# Nanobody mutations against MoaE

The target was MoaE, a molybdenum cofactor biosynthesis protein from Methanococcales. The site consisted mainly of strands and adjoining loops, with exposed backbone, hydrophobic side chains and several acidic residues.

Target sequence: MKVYSNYQEFKDTVERLIDKYKGEMGCYVSITGYVRNYDIVDGKKVPSEGIVVNDMSKEIENILEDALERFDIIDVVVYHNIGCLKVGDIITSIYVFARHRKEAFLACQYIIDEIKKYH

Starting nanobody, 118 residues: EVQLVESGGGLVQPGGSLTLSCAASGSTSTIAGMAWYRQAPGKKRELVAGITIQGVKTYMDSVKGRFTISRDNAKNSVYLQMNSLRAEDTAVYYCAATTGKIGRFSYWGQGTLVTVSS

Folding the sequences together gives this model.
Amino acid sequence: MKVYSNYQEFKDTVERLIDKYKGEMGCYVSITGYVRNYDIVDGKKVPSEGIVVNDMSKEIENILEDALERFDIIDVVVYHNIGCLKVGDIITSIYVFARHRKEAFLACQYIIDEIKKYH
Amino acid sequence: EVQLVESGGGLVQPGGSLTLSCAASGSTSTIAGMAWYRQAPGKKRELVAGITIQGVKTYMDSVKGRFTISRDNAKNSVYLQMNSLRAEDTAVYYCAATTGKIGRFSYWGQGTLVTVSS
Repeated sequence: MKVYSNYQEFKDTVERLIDKYKGEMGCYVSITGYVRNYDIVDGKKVPSEGIVVNDMSKEIENILEDALERFDIIDVVVYHNIGCLKVGDIITSIYVFARHRKEAFLACQYIIDEIKKYH
Repeated sequence: EVQLVESGGGLVQPGGSLTLSCAASGSTSTIAGMAWYRQAPGKKRELVAGITIQGVKTYMDSVKGRFTISRDNAKNSVYLQMNSLRAEDTAVYYCAATTGKIGRFSYWGQGTLVTVSS
């Protein structure tokens, strides 16, 4: 399982994978996205009081399978928060485990860009 | 465009109940989620409860077990059942909606006042 909607299960999995890949991984790269208190509408900053995130677990799984195919990475896991989120809540968190940092950054960038297409 | 109209506010004693309703009109097939916010005097507007198009419900901690959000797709309406009301629940309650699978709440009603007082 690579996509988690429970944050504690996600965090526990990340810890387990860090231990599992000791010796093999040269790095991991992560990005965590949060609900901001503003949005950009027609080039202007406007206040934001929250967002809706519908379940996209299947779409994210397909993106991760594609990333594993495209990039020389060891593993990837994603936290996908679902529901009506308020300012400061985590939206998504991505961990990419790799032997070398270039592939880790490239895969991480690819994954977040693909997820954002659903925004 | 989506238009939202709230109703059901009023004066109620502590421990009482109210049901708020929000009717949506316009491009309602584009709605991806709806929520109730509230704003008490001198406070920031805060999320009370929300429901996604897929039926996932979210509640602020202080209302869990007392408030229930529900949806009637046939009437394009969302309801907030408020039980065991307390003085701190006094606020103007706003209905809000968003479009797209991930999106901000960009449509807002004008609000309905709930007063909880002896």

All structures and effects on binding described here came from computational prediction, not laboratory measurement. Residues are numbered sequentially along each chain, not by an antibody scheme. Each round tested a mutation on the current lead, the best design up to that point.

## Round 1: G33K

Introduced into the starting design, G33K produced a large loss in predicted binding. Gly33 in the binder's CDR1 had only grazed target Val52, and with lysine there the nanobody could not be placed reliably. A long side chain probably had no room so close to the target.

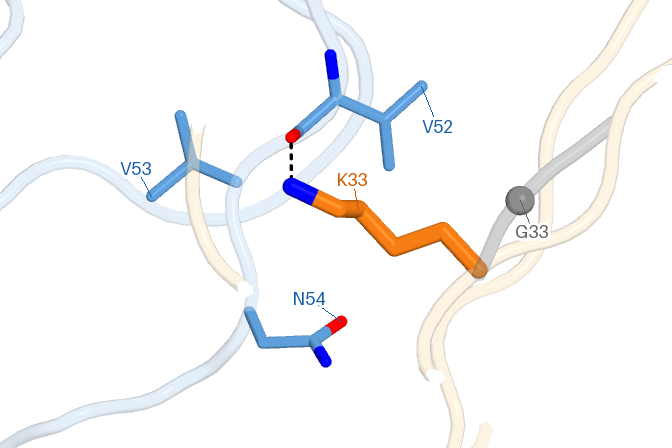
G33K, with the old residue in gray, the new side chain in orange and target Val52, Val53 and Asn54 in blue. Each close-up shows one of several predicted models, with close polar atoms joined by dashes; only those that persist from model to model count as bonds in the text.

## Round 2: I53F

With I53F, the binder was predicted to bind about as tightly as before. This CDR2 position went from brushing target Asn54 to making a backbone hydrogen bond to it, while binder Phe105 lost its packing against target Cys84. The changes may have offset each other, and isoleucine stayed.

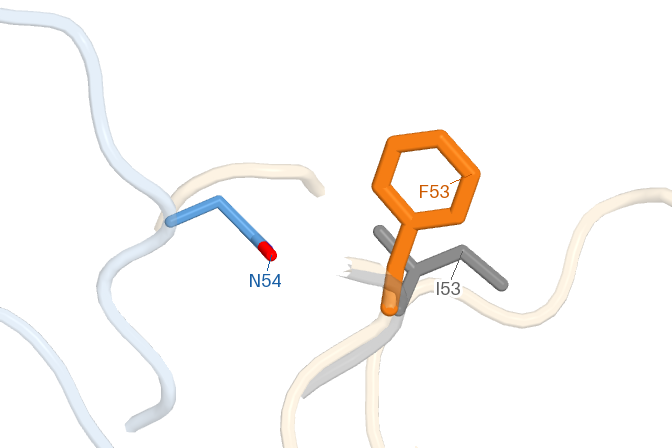
I53F beside target Asn54.

## Round 3: K101V

Taken alone, the K101V variant was expected to bind about as tightly as the current lead, and was not kept. In CDR3, valine preserved the backbone hydrogen bonds to target Asn54 but traded lysine's salt bridge with target Glu59 for contact with target Met56. The salt bridge therefore seemed replaceable.

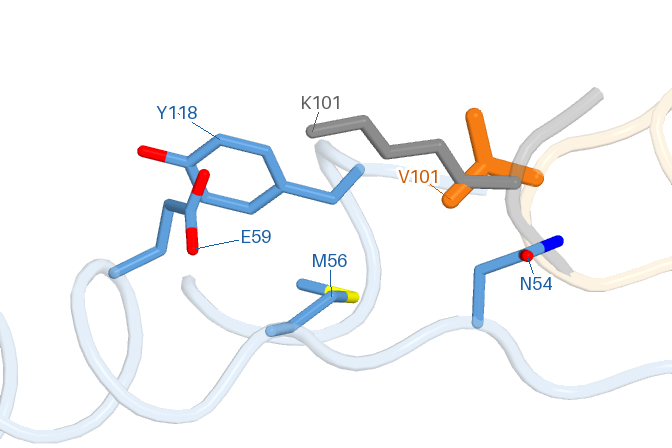
K101V with target Asn54, Met56, Glu59 and Tyr118.

## Round 4: I53S

In the current lead, I53S produced no net change in computed binding. Serine hydrogen-bonded to target Asn54, which isoleucine had hardly reached. Such a bond may gain little when it merely replaces bonds to water, and the lead stood.

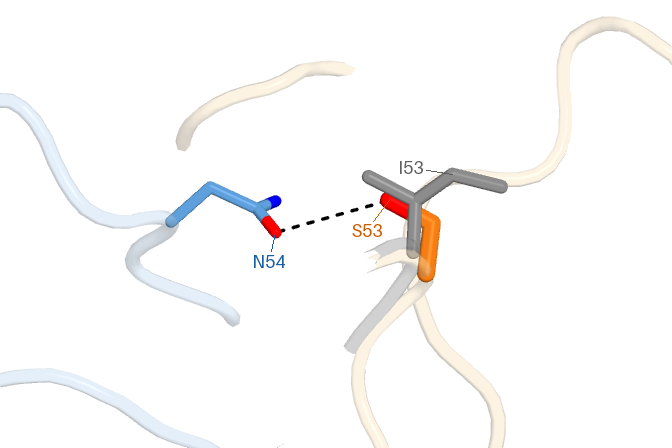
I53S next to target Asn54.

## Round 5: G50W

With G50W, the modelled binder appeared to bind less tightly. Binder Gly50 in CDR2 had lain just within reach of target Cys84, and the tryptophan variant gave no dependable binding arrangement. The bulky ring likely obstructed the approach, so glycine remained.

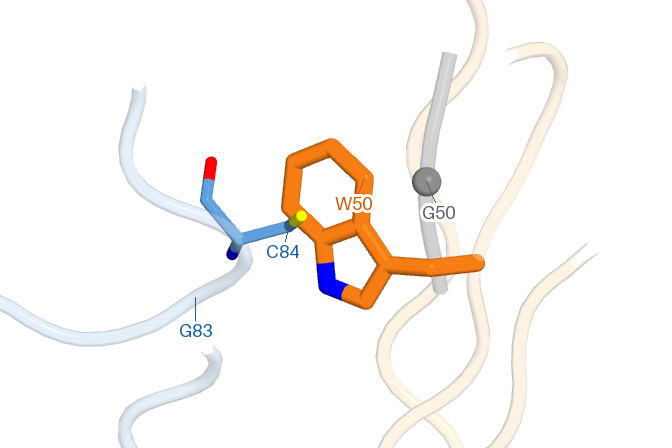
G50W near target Gly83 and Cys84.

## Round 6: K101Y

On its own, K101Y was predicted to tighten binding, and the variant became the current lead. Like valine, tyrosine kept the backbone bonds to target Asn54, gave up the salt bridge to target Glu59 and met target Met56. It also lay against Asn54, and this broader coverage by a flat ring plausibly made the difference.

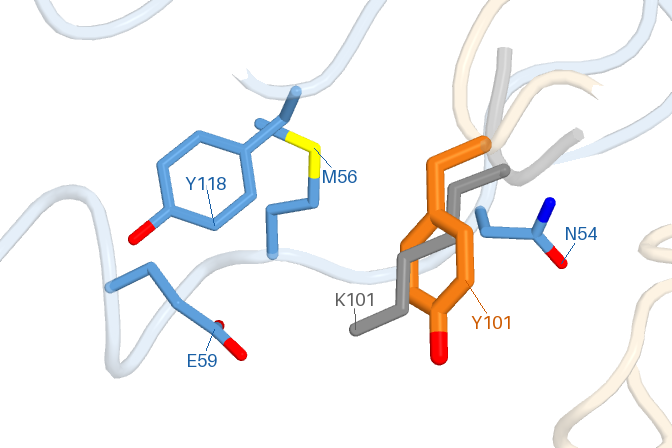
K101Y with target Asn54, Met56, Glu59 and Tyr118.

## Round 7: G50R

Introduced into the new lead, G50R produced a large loss in predicted binding. Glycine's slight contact with target Cys84 again gave way to a complex with no trustworthy geometry. Since both arginine and tryptophan fared badly, size was the likely shared problem.

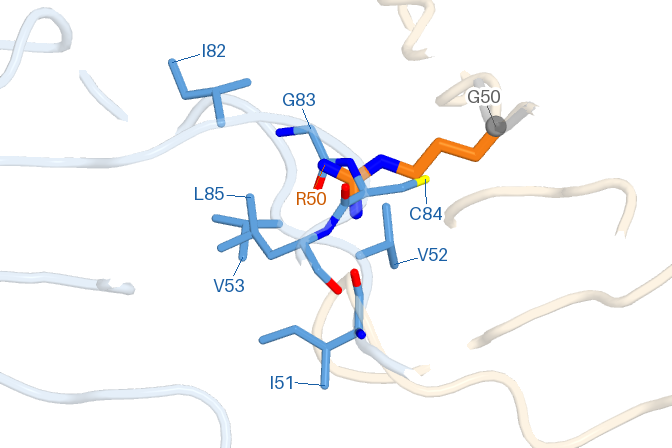
G50R laid onto the earlier design's pose, with target Ile51, Val52, Val53, Ile82, Gly83, Cys84 and Leu85.

## Round 8: V56T

With V56T, the binder appeared in the prediction to bind more tightly, and the mutation was carried forward. Threonine, similar to valine in shape but more polar, kept this CDR2 position against target Ile82. Elsewhere, binder Gln54 gained packing against target Asn54, as did binder Trp108 against target Glu49. A subtle resettling may have helped, although the local contact did not explain the gain.

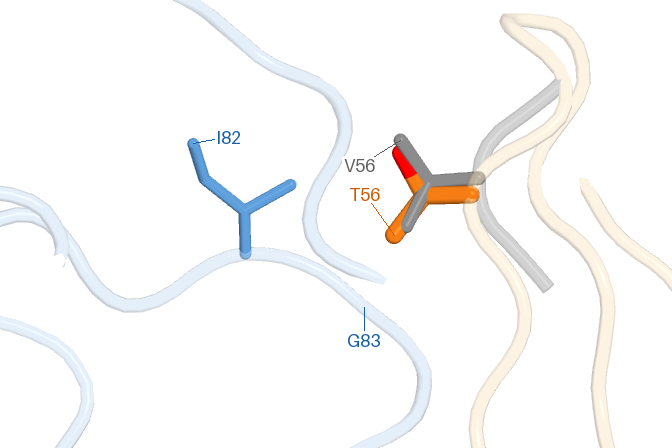
V56T beside target Ile82 and Gly83.

## Round 9: I53V

Taken alone, the I53V variant was expected to bind about as tightly as the current lead. Binder Ile53 by now made a backbone hydrogen bond to target Asn54, whereas valine only skimmed that residue. The position again looked tolerant, and isoleucine was retained.

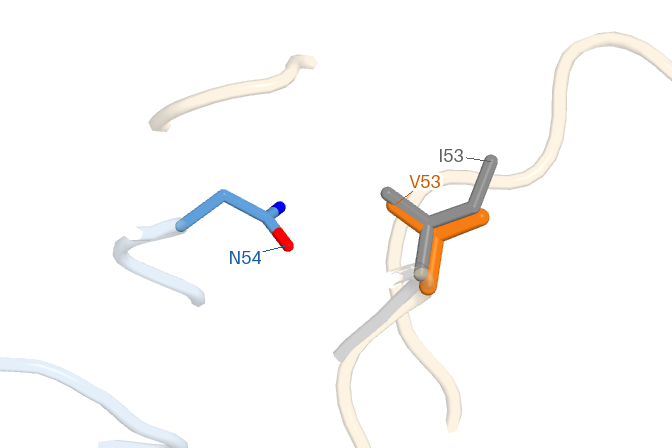
I53V with target Asn54.

## Round 10: A32N

Added to the current lead, A32N produced no net change in modelled binding and was set aside. This CDR1 position bonded to target Asn54 through its backbone, which asparagine also supplied. Binder Gln54 lost its packing against the same residue at no evident cost.

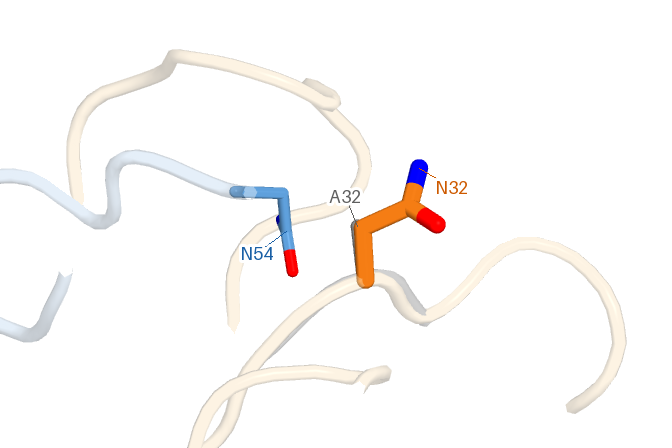
A32N near target Asn54.

## Round 11: G33Y

With G33Y, the binder was predicted to bind far less tightly. Glycine had sat at the edge of target Val52, and tyrosine left the nanobody without a credible placement. The parallel with lysine pointed to crowding more than charge.

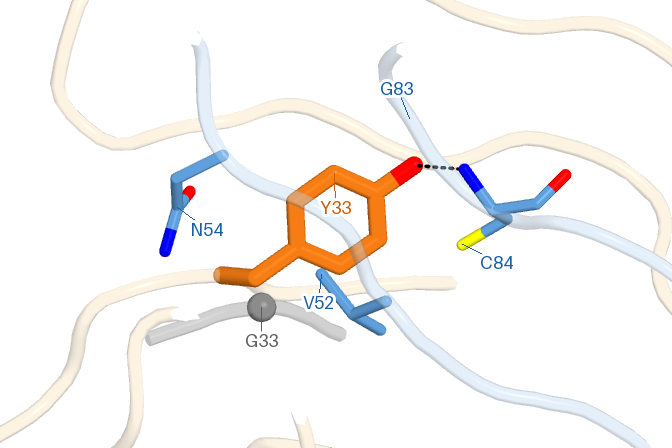
G33Y with target Val52, Asn54, Gly83 and Cys84.

## Round 12: T52S

By itself, T52S gave a variant expected to bind much less tightly than the current lead. Thr52 in the binder's CDR2 had rested against target Val52 and Gly83, while serine made only glancing contact with target Val52 and Asn54. Binder Tyr101 also lost a hydrogen bond to the backbone of target Asp55. Threonine's methyl group apparently filled a space that helped seat the binder.

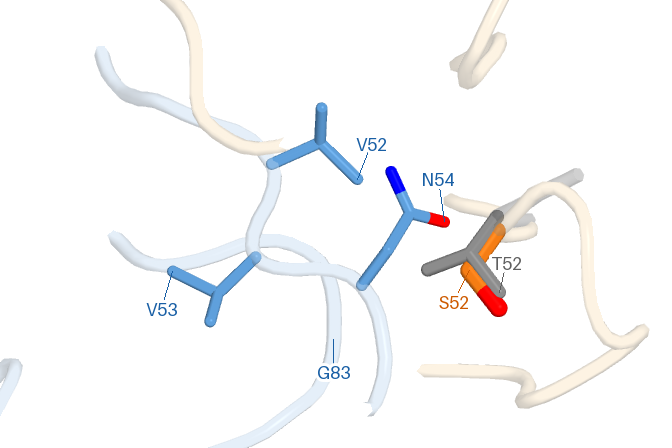
T52S among target Val52, Val53, Asn54 and Gly83.

## Round 13: Y101F

Introduced into the current lead, Y101F produced no net change in predicted binding. Phenylalanine kept the backbone bonds to target Asn54 and the packing against target Asn54 and Met56, losing only the hydrogen bond to target Asp55. Tyrosine stayed, though its ring seemed to matter more than its hydroxyl.

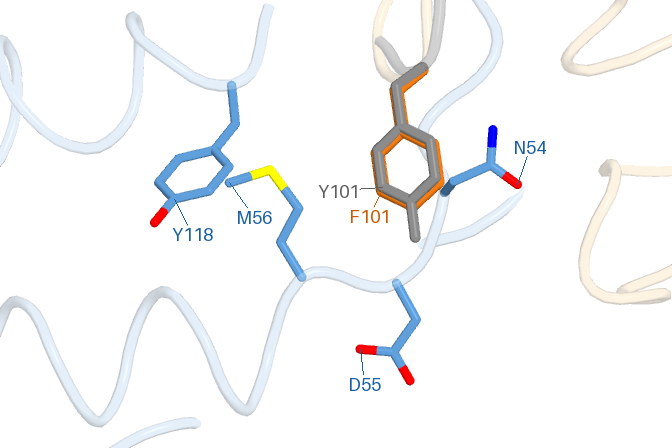
Y101F with target Asn54, Asp55, Met56 and Tyr118.

## Round 14: G100R

With G100R, the binder was computed to bind far more tightly and became the current lead. Gly100 in its CDR3 had scarcely met target Asn54, but arginine formed a salt bridge with target Asp39. Binder Ile53 and Tyr101 gained packing against target Asn54 and Asp55, respectively, while binder Thr52 lost its packing against target Val52 and Tyr101 against target Met56. The new charge pair was the likeliest source of the gain, though these shifts may have contributed.

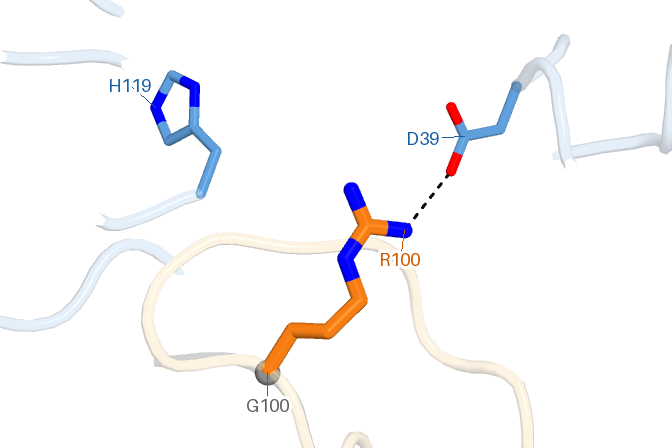
G100R with target Asp39 and His119.

## Round 15: G103W

Taken alone, the G103W variant was predicted to bind far less tightly than the current lead. The backbone hydrogen bond from this CDR3 position to target Val52 survived. However, binder Arg100 lost its salt bridge to target Asp39, and the packing just gained by binder Ile53 and Tyr101 disappeared. Accommodating tryptophan probably displaced the surrounding loops.

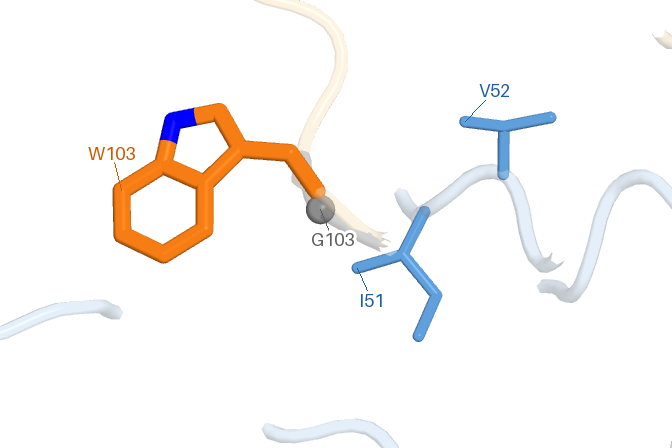
G103W beside target Ile51 and Val52.

## Round 16: G33M

In the current lead, G33M produced a large loss in computed binding. No reliable complex emerged once methionine replaced the glycine near target Val52. Even a flexible, uncharged side chain seemed too large here.

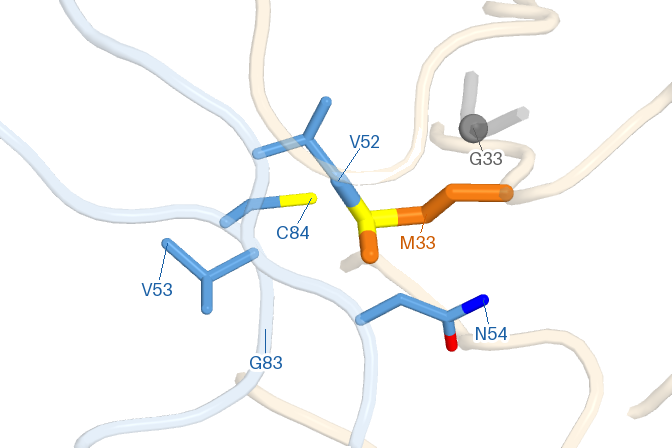
G33M with target Val52, Val53, Asn54, Gly83 and Cys84.

## Round 17: Q54N

With Q54N, the modelled binder appeared to bind about as tightly, and the lead was unchanged. Gln54 in the binder's CDR2 had leaned on target Asp55 and hydrogen-bonded to its backbone, while the shorter asparagine only brushed target Asn54. The lost contacts apparently contributed little.

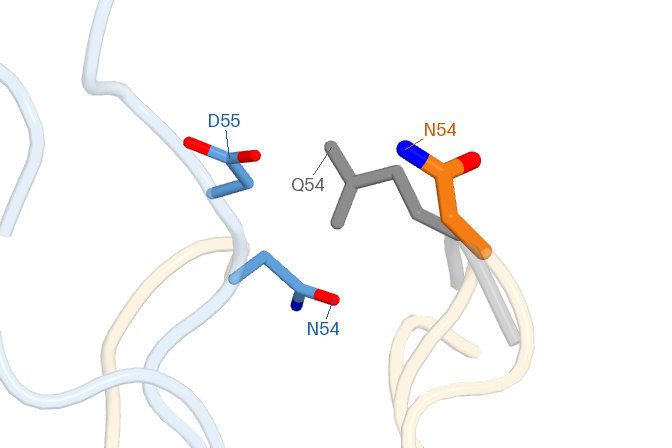
Q54N near target Asn54 and Asp55.

## Final design: V56T, G100R and K101Y

The best design was the lead from round 14, carrying V56T, G100R and K101Y. Its predicted binding was far better than that of the start, and its interface was modelled with confidence.

Final sequence: EVQLVESGGGLVQPGGSLTLSCAASGSTSTIAGMAWYRQAPGKKRELVAGITIQGTKTYMDSVKGRFTISRDNAKNSVYLQMNSLRAEDTAVYYCAATTRYIGRFSYWGQGTLVTVSS

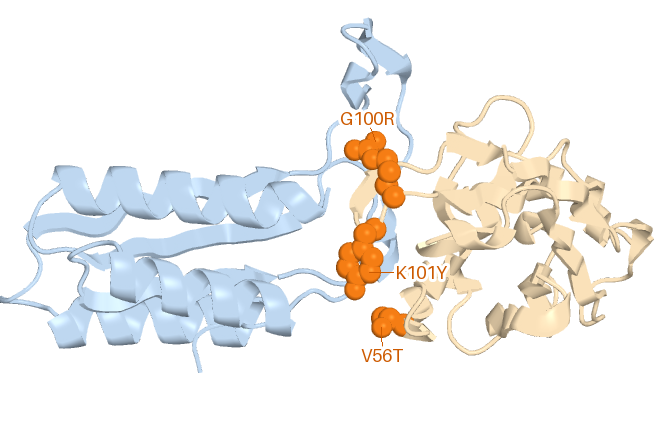
The whole final complex, with the target in pale blue, the binder in pale orange and the side chains that differ from the start as orange spheres.

## What this target wants from a binder

The predictions favored a CDR3 that paired backbone to backbone with the target, joining binder Tyr101, Gly103 and Phe105 to target Asn54, Val52 and Gly50, respectively. On that loop they favored arginine at 100, within reach of target Asp39, and an aromatic ring at 101 against target Asn54. In CDR2, threonine was preferred to serine at 52, beside target Gly83, and to valine at 56, beside target Ile82.

Binder Ile102 and Phe105 supplied hydrophobic packing, and framework Tyr37, Arg45 and Trp108 surrounded target Glu49, but none of these was varied. Binder positions 32, 53 and 54 accepted the substitutions tried without benefit.

Above all, the predictions favored keeping glycine at binder positions 33, 50 and 103 and avoiding large side chains there. Sparse contacts at these glycines probably reflected a close fit with little room to fill.